Minibinder variants against a DUF2793 domain-containing protein

Target, DUF2793 domain-containing protein: MAISNGPNLGIMANGALGDQHYNQFMAFLRAVDGLLMGHAKSATTTAQPASPADGDLYVLPASPTGTNWSGQGQRVARYSSVATAWEFFAPKKGWTLSVEDTNSTYWYDGSAWKFLRGYGTTANRPAASAALVGGQYFDTTLGKPIWSTGSAWVDATGATV

Starting binder: SHHHEVEIFYELVEIDGEEYYRVRVYINGNKLVGLIPADSSDEEFDEVYQDLLYQIMDILLNQ

This is the structural model for those sequences.
Amino acid sequence: MAISNGPNLGIMANGALGDQHYNQFMAFLRAVDGLLMGHAKSATTTAQPASPADGDLYVLPASPTGTNWSGQGQRVARYSSVATAWEFFAPKKGWTLSVEDTNSTYWYDGSAWKFLRGYGTTANRPAASAALVGGQYFDTTLGKPIWSTGSAWVDATGATV
Amino acid sequence: SHHHEVEIFYELVEIDGEEYYRVRVYINGNKLVGLIPADSSDEEFDEVYQDLLYQIMDILLNQ
Repeated sequence: MAISNGPNLGIMANGALGDQHYNQFMAFLRAVDGLLMGHAKSATTTAQPASPADGDLYVLPASPTGTNWSGQGQRVARYSSVATAWEFFAPKKGWTLSVEDTNSTYWYDGSAWKFLRGYGTTANRPAASAALVGGQYFDTTLGKPIWSTGSAWVDATGATV
Repeated sequence: SHHHEVEIFYELVEIDGEEYYRVRVYINGNKLVGLIPADSSDEEFDEVYQDLLYQIMDILLNQ
């Protein structure tokens, strides 16, 4: 087996077939690849996907379901086809990931992943409580930015919208 | 969006007659080094790599 660049980064990893602890080093490289350049598919999917692809990344909600996802709330989940397994990473406050399905960014506040920034229609707003205080949503139906107070979405004047 | 320059070097070195695996990580102008005795267990290797991973993430928090 030859060493190659990681799928998400321009990492050059030099290793040889037969090196001791090769599996441990490769797992480390996969984790680096997933977390540094990670584009999570979703932060709101609760049910474990049936047919994940190699490198699929998710921000797990509080109560995910599925054989591997159950009990792993608020972790970052990455699927490895090589390991035929999900890998889970406990976040620290300040971890940030881009999220593809909602064109958004999420931020871990120490207890939960919070919506930080994104855009969409009024109908597709995240709940204000699921957003960080000061988290921003550009509401394309209204044509203006709105901010979460932690319990309501407000416009620039502070009015609830 | 994030742009990260990452280079990772994995090498076997000898220090004072003892063999070590040395992992050097260069990320956004920072250098991290993990040094692991070559006769360490798989679990000890995983512990060092997990520590390096979280150090990398700490650097990113300060960017």

All structures and outcomes here were computed, and none was checked by experiment.

1. Predicted binding after V6T+Y10G+Y49V was worse than that of the parent sequence, here the starting binder. Binder Y10, on the first strand, had rested on target D19 and F25, and helix residue Y49 on target Q24, F25 and F28, while binder V6 only grazed the surface. The mutant could not be placed reliably. Removing both rings near target F25 may have left that patch poorly covered, but the mutations were not separated.

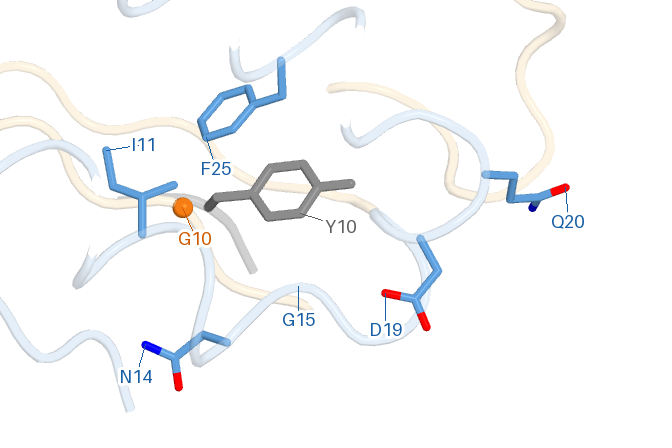
Y10G near target D19, Q20 and F25, with the old side chain gray, the new one orange and target residues blue. Throughout, dashed lines are the polar contacts of just the one model drawn; the text counts only contacts that most of the models share.

2. With H4V+I8K+Y21S, the binder was predicted to grip the target far worse. Binder H4 and Y21 had been marginal contacts, whereas I8, on the first strand, had nestled against target I11, F25, F28 and L29. No dependable complex emerged. A charged lysine in that hydrophobic patch was a plausible cause, though not an isolated one.

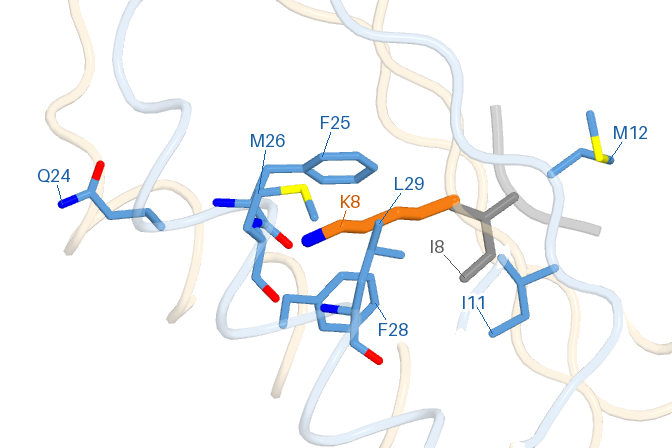
I8K, overlaid on the parent's pose, near target I11, F25, F28 and L29.

3. The L53F mutant was predicted to associate less readily than the parent sequence. From the binder helix, L53 had fitted among target F28, A31, V32, L35 and F89. The mutant's placement was uncertain, suggesting that this site suited leucine better than a larger, rigid ring.

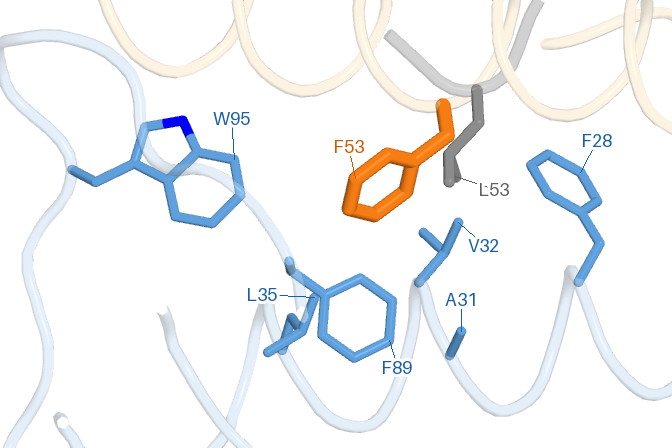
L53F among target F28, A31, V32, L35 and F89.

4. Our calculations indicated that V6F+L52M+I56M disfavored complex formation. Binder helix residues L52 and I56 had both leaned on target F28, with I56 also reaching target L36. All the replacements were hydrophobic, yet no clear binding mode resulted, so side-chain shape probably mattered at one or more of these positions.

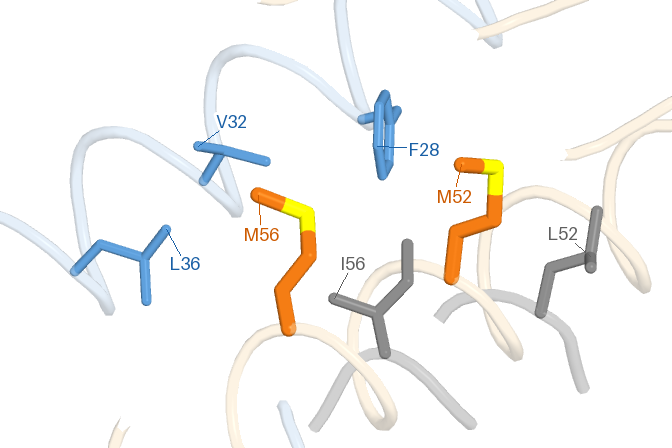
L52M+I56M beside target F28, V32 and L36.

5. Modelled binding after L52Q was weaker than that of the parent sequence. The binder's leucine had lain against target F28, and the mutant had no well-defined position on the target. A polar amide was presumably a poorer partner for that aromatic ring.

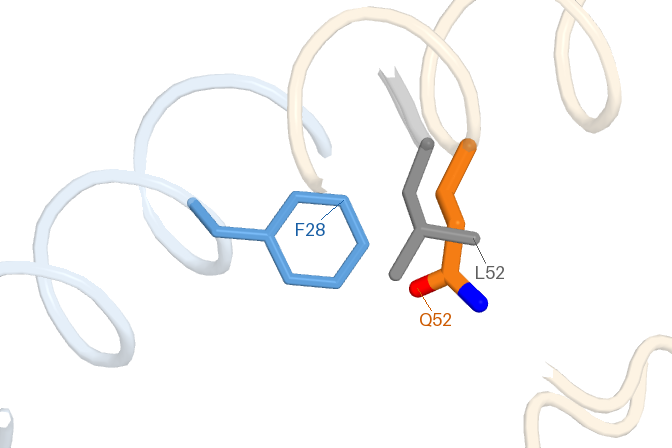
L52Q next to target F28.

6. With L61M, the computed grip on the target was about the same, and the parent sequence was kept. Near the end of the binder helix, leucine had touched target G94 and W95; methionine touched W95 and T96. The contact seemed simply to shift along the target strand.

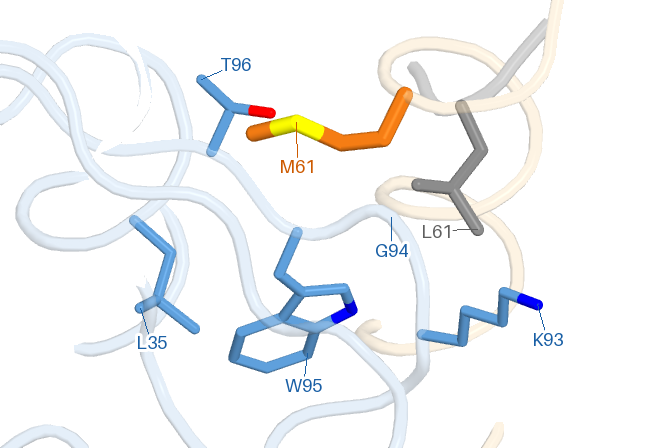
L61M near target G94, W95 and T96.

7. The I27M mutant was expected to associate far less readily than the parent sequence. Binder I27, on the second strand, had contacted target L36, and the mutant gave no trustworthy arrangement. That contact alone hardly explained so large a drop; the β-branched isoleucine may also have supported the binder's sheet.

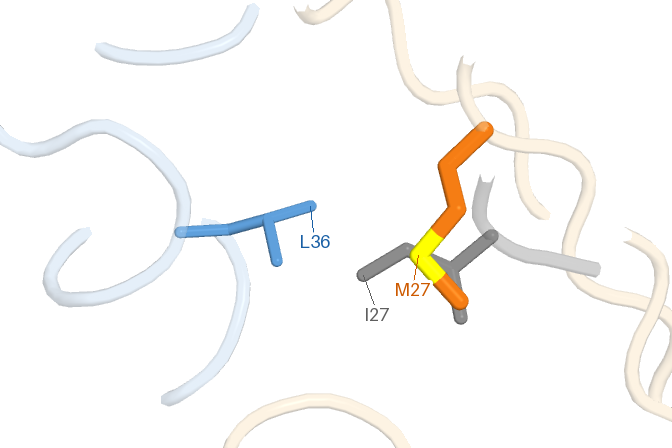
I27M beside target L36.

8. Our calculations indicated that V6H+I27V+I56K strongly disfavored complex formation. All three binder positions had bordered target L36, and I56 had also met target F28. The mutant could not be positioned with confidence. Lysine against these nonpolar residues was probably costly, although the other mutations may have contributed.

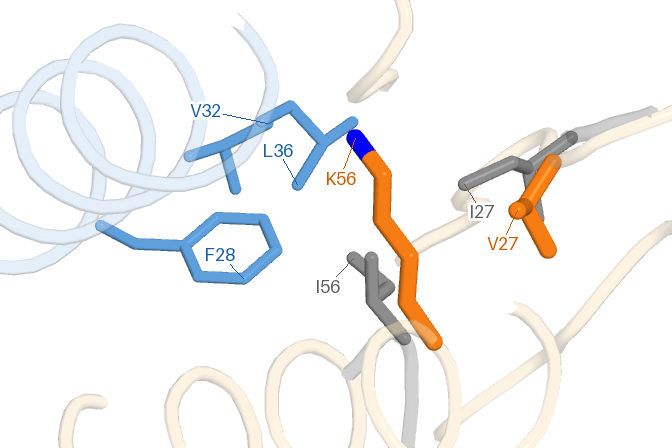
I27V+I56K, overlaid on the parent's pose, near target F28, V32 and L36.

9. Predicted binding after H4S was on par with that of the parent sequence, which was retained. Binder loop residue H4 had brushed target L36 and M37, and serine brushed target N8 instead. A backbone hydrogen bond appeared between binder Y10 and target N14, without evident benefit.

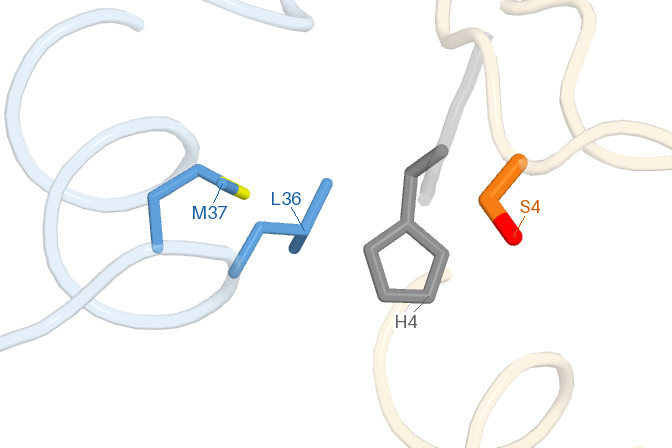
H4S with target L36 and M37.

10. With Y49L, the binder was predicted to grip the target better, and this mutant became the parent sequence. Leucine on the binder helix kept the tyrosine's contacts with target Q24 and F28 but not F25. Meanwhile binder I8 reached target V32, and binder F45 reached target F25. The smaller, nonpolar side chain may have let neighboring residues settle closer.

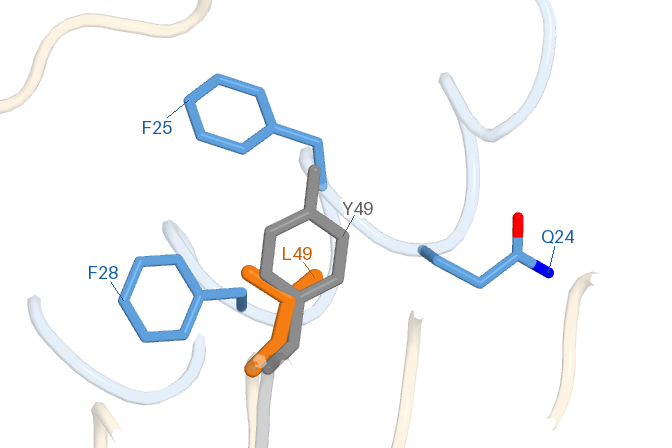
Y49L against target Q24, F25 and F28.

11. The L60A mutant associated more readily than the parent sequence in the calculations and was carried forward. Binder L60, late in the helix, had pressed on target L36, which alanine only skimmed. The contacts did not explain the gain; relief of crowding or alanine's strong helix preference were possibilities.

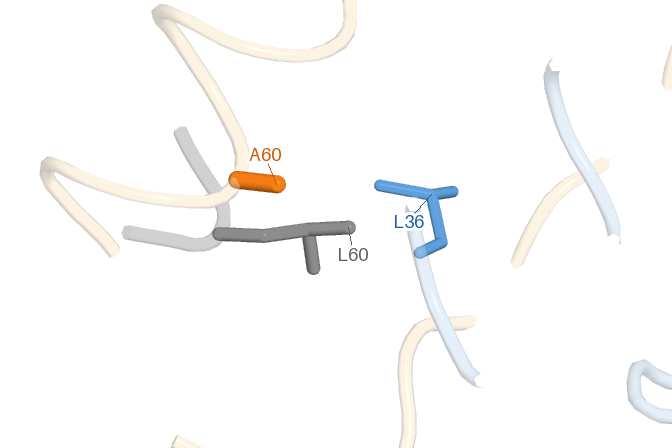
L60A beside target L36.

12. Our calculations indicated that F45A favored complex formation, so it joined the parent sequence. Early in the binder helix, phenylalanine had contacted target H21 and Q24; alanine kept only H21. Binder Y21 came to rest on target Q20, while binder D42 lost a hydrogen bond to target Q24. Removing the ring may have made room for the target loop carrying Q20 and H21.

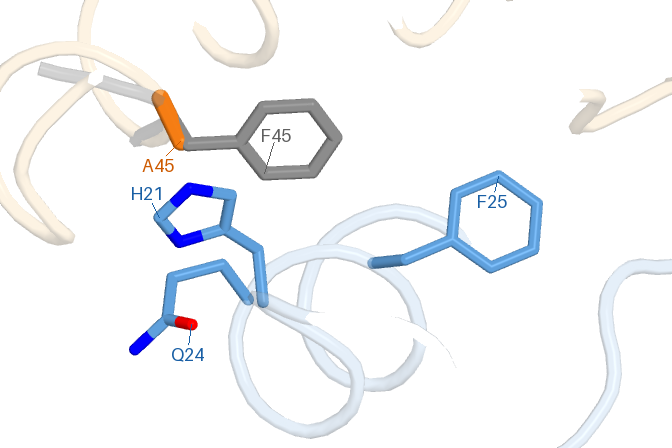
F45A near target H21, Q24 and F25.

13. Computed binding after I8W was far worse than that of the parent sequence. Binder I8 had engaged target F25, F28, L29 and V32. Tryptophan retained only L29 of these and met target A13, and binder F9 lost touch with target N14. The indole was apparently too large for the isoleucine's site.

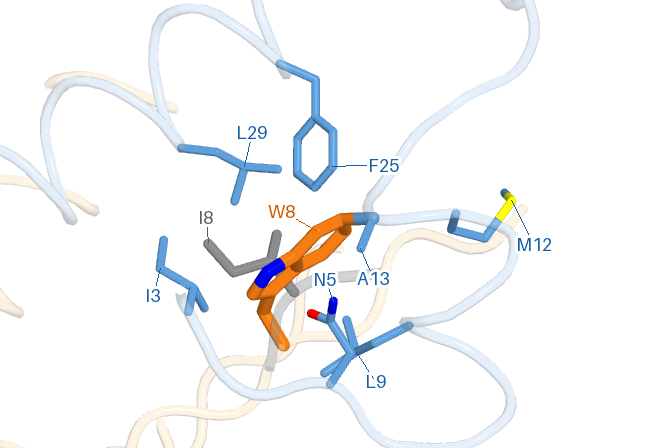
I8W near target A13, F25 and L29.

14. With V6M+E11R+A45L, the modelled grip was far weaker. On the binder's first strand, M6 settled on target V32 and L36, where valine had made little contact, and R11 just reached target N14. Binder L45 added target Q24 and F25 to H21. However, binder H4 left target L36, and target Q20 lost both its hydrogen bond from binder Y10 and its contact with binder Y21. Restoring bulk at binder position 45 may have undone the benefit of alanine, but this was not tested alone.

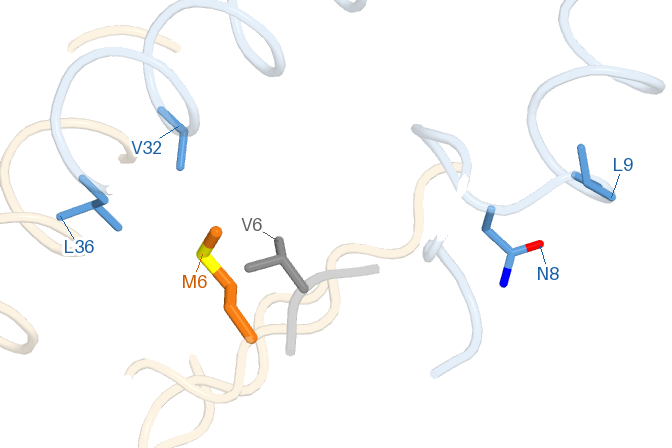
V6M near target V32 and L36.

15. The Y10V+A38V+L61Q mutant was predicted to associate more readily than the parent sequence and replaced it. Binder V10 kept target F25 but gave up the tyrosine's contact with target D19 and hydrogen bonds to target A16 and Q20. In a binder loop, A38 had grazed target Q20; now the V38 backbone and S40 each gained a hydrogen bond to target H21. Binder Q61 stayed on target W95 and added a hydrogen bond to the target T96 backbone. Binder F9 and D46 left target N14 and Q24, respectively. The new polar contacts may have outweighed these losses, though no single mutation could be credited.

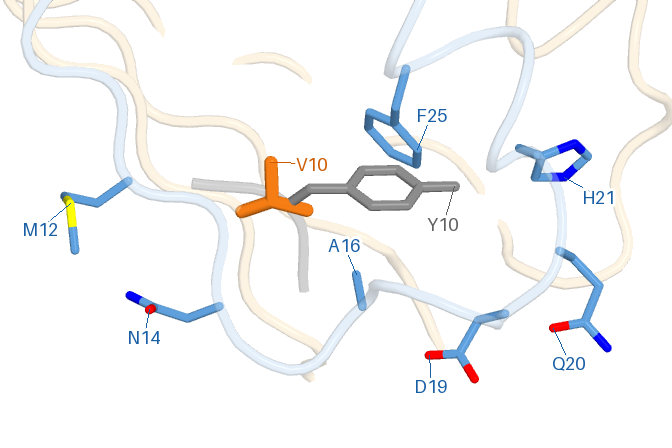
Y10V near target A16, D19, Q20 and F25.

16. Our calculations indicated that Y54W disfavored complex formation. On the binder helix, tryptophan preserved the hydrogen bond to the target A90 backbone and the contacts with target K92 and W95, but no longer lay against A90. Binder D46 and Q61 gained packing with target Q24 and T96, respectively. These modest changes did not clearly explain the result.

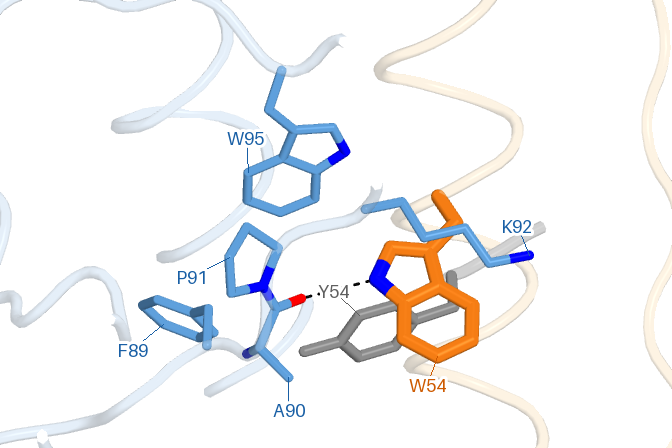
Y54W beside target A90, K92 and W95.

17. Predicted binding after V38E+S40N+L52Y was worse than that of the parent sequence. Binder E38 and N40 kept their backbone hydrogen bonds to target H21, but the serine's additional bond disappeared. Binder E38 and D46 picked up target Q20 and Q24, respectively, and binder Y52 met target F28 as leucine had. The lost bond or the bulkier ring could have been responsible.

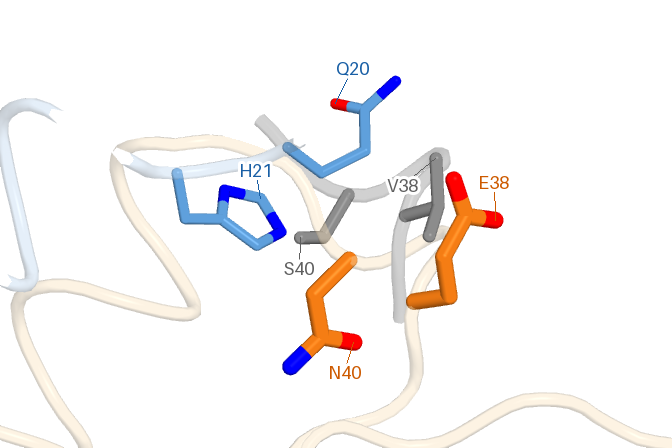
V38E+S40N near target Q20 and H21.

The best design overall carried Y10V+A38V+F45A+Y49L+L60A+L61Q. It was predicted to bind far better than the starting binder, with a confidently modelled interface.

Final binder: SHHHEVEIFVELVEIDGEEYYRVRVYINGNKLVGLIPVDSSDEEADEVLQDLLYQIMDIAQNQ

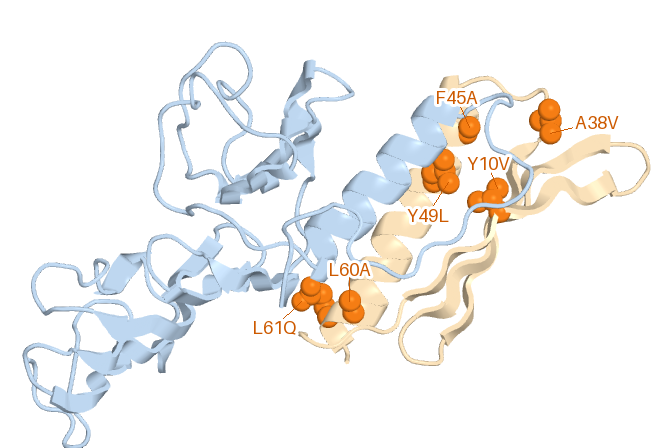
The final complex, with the target pale blue, the binder pale orange and side chains that differ from the start as orange spheres.

The predictions favored medium-sized aliphatic side chains over the target's helical surface from F25 to L36. Binder I8, L49, L52, L53, I56 and M57 carried this core, while V10, Y21, V23 and I36 gathered around target F25. Hydrogen bonds flanked it: binder V38, S40 and D42 held target H21, and binder Y54 and Q61 bonded to the target backbone at A90 and T96 while lying against W95. On the binder, the calculations preferred alanine at 45 and 60, leucine over tyrosine at 49, and isoleucine over methionine at 27. They argued against larger aromatic rings at 8, 53 and 54, a polar amide at 52 and, on the evidence of combined mutants only, lysine at 8 or 56.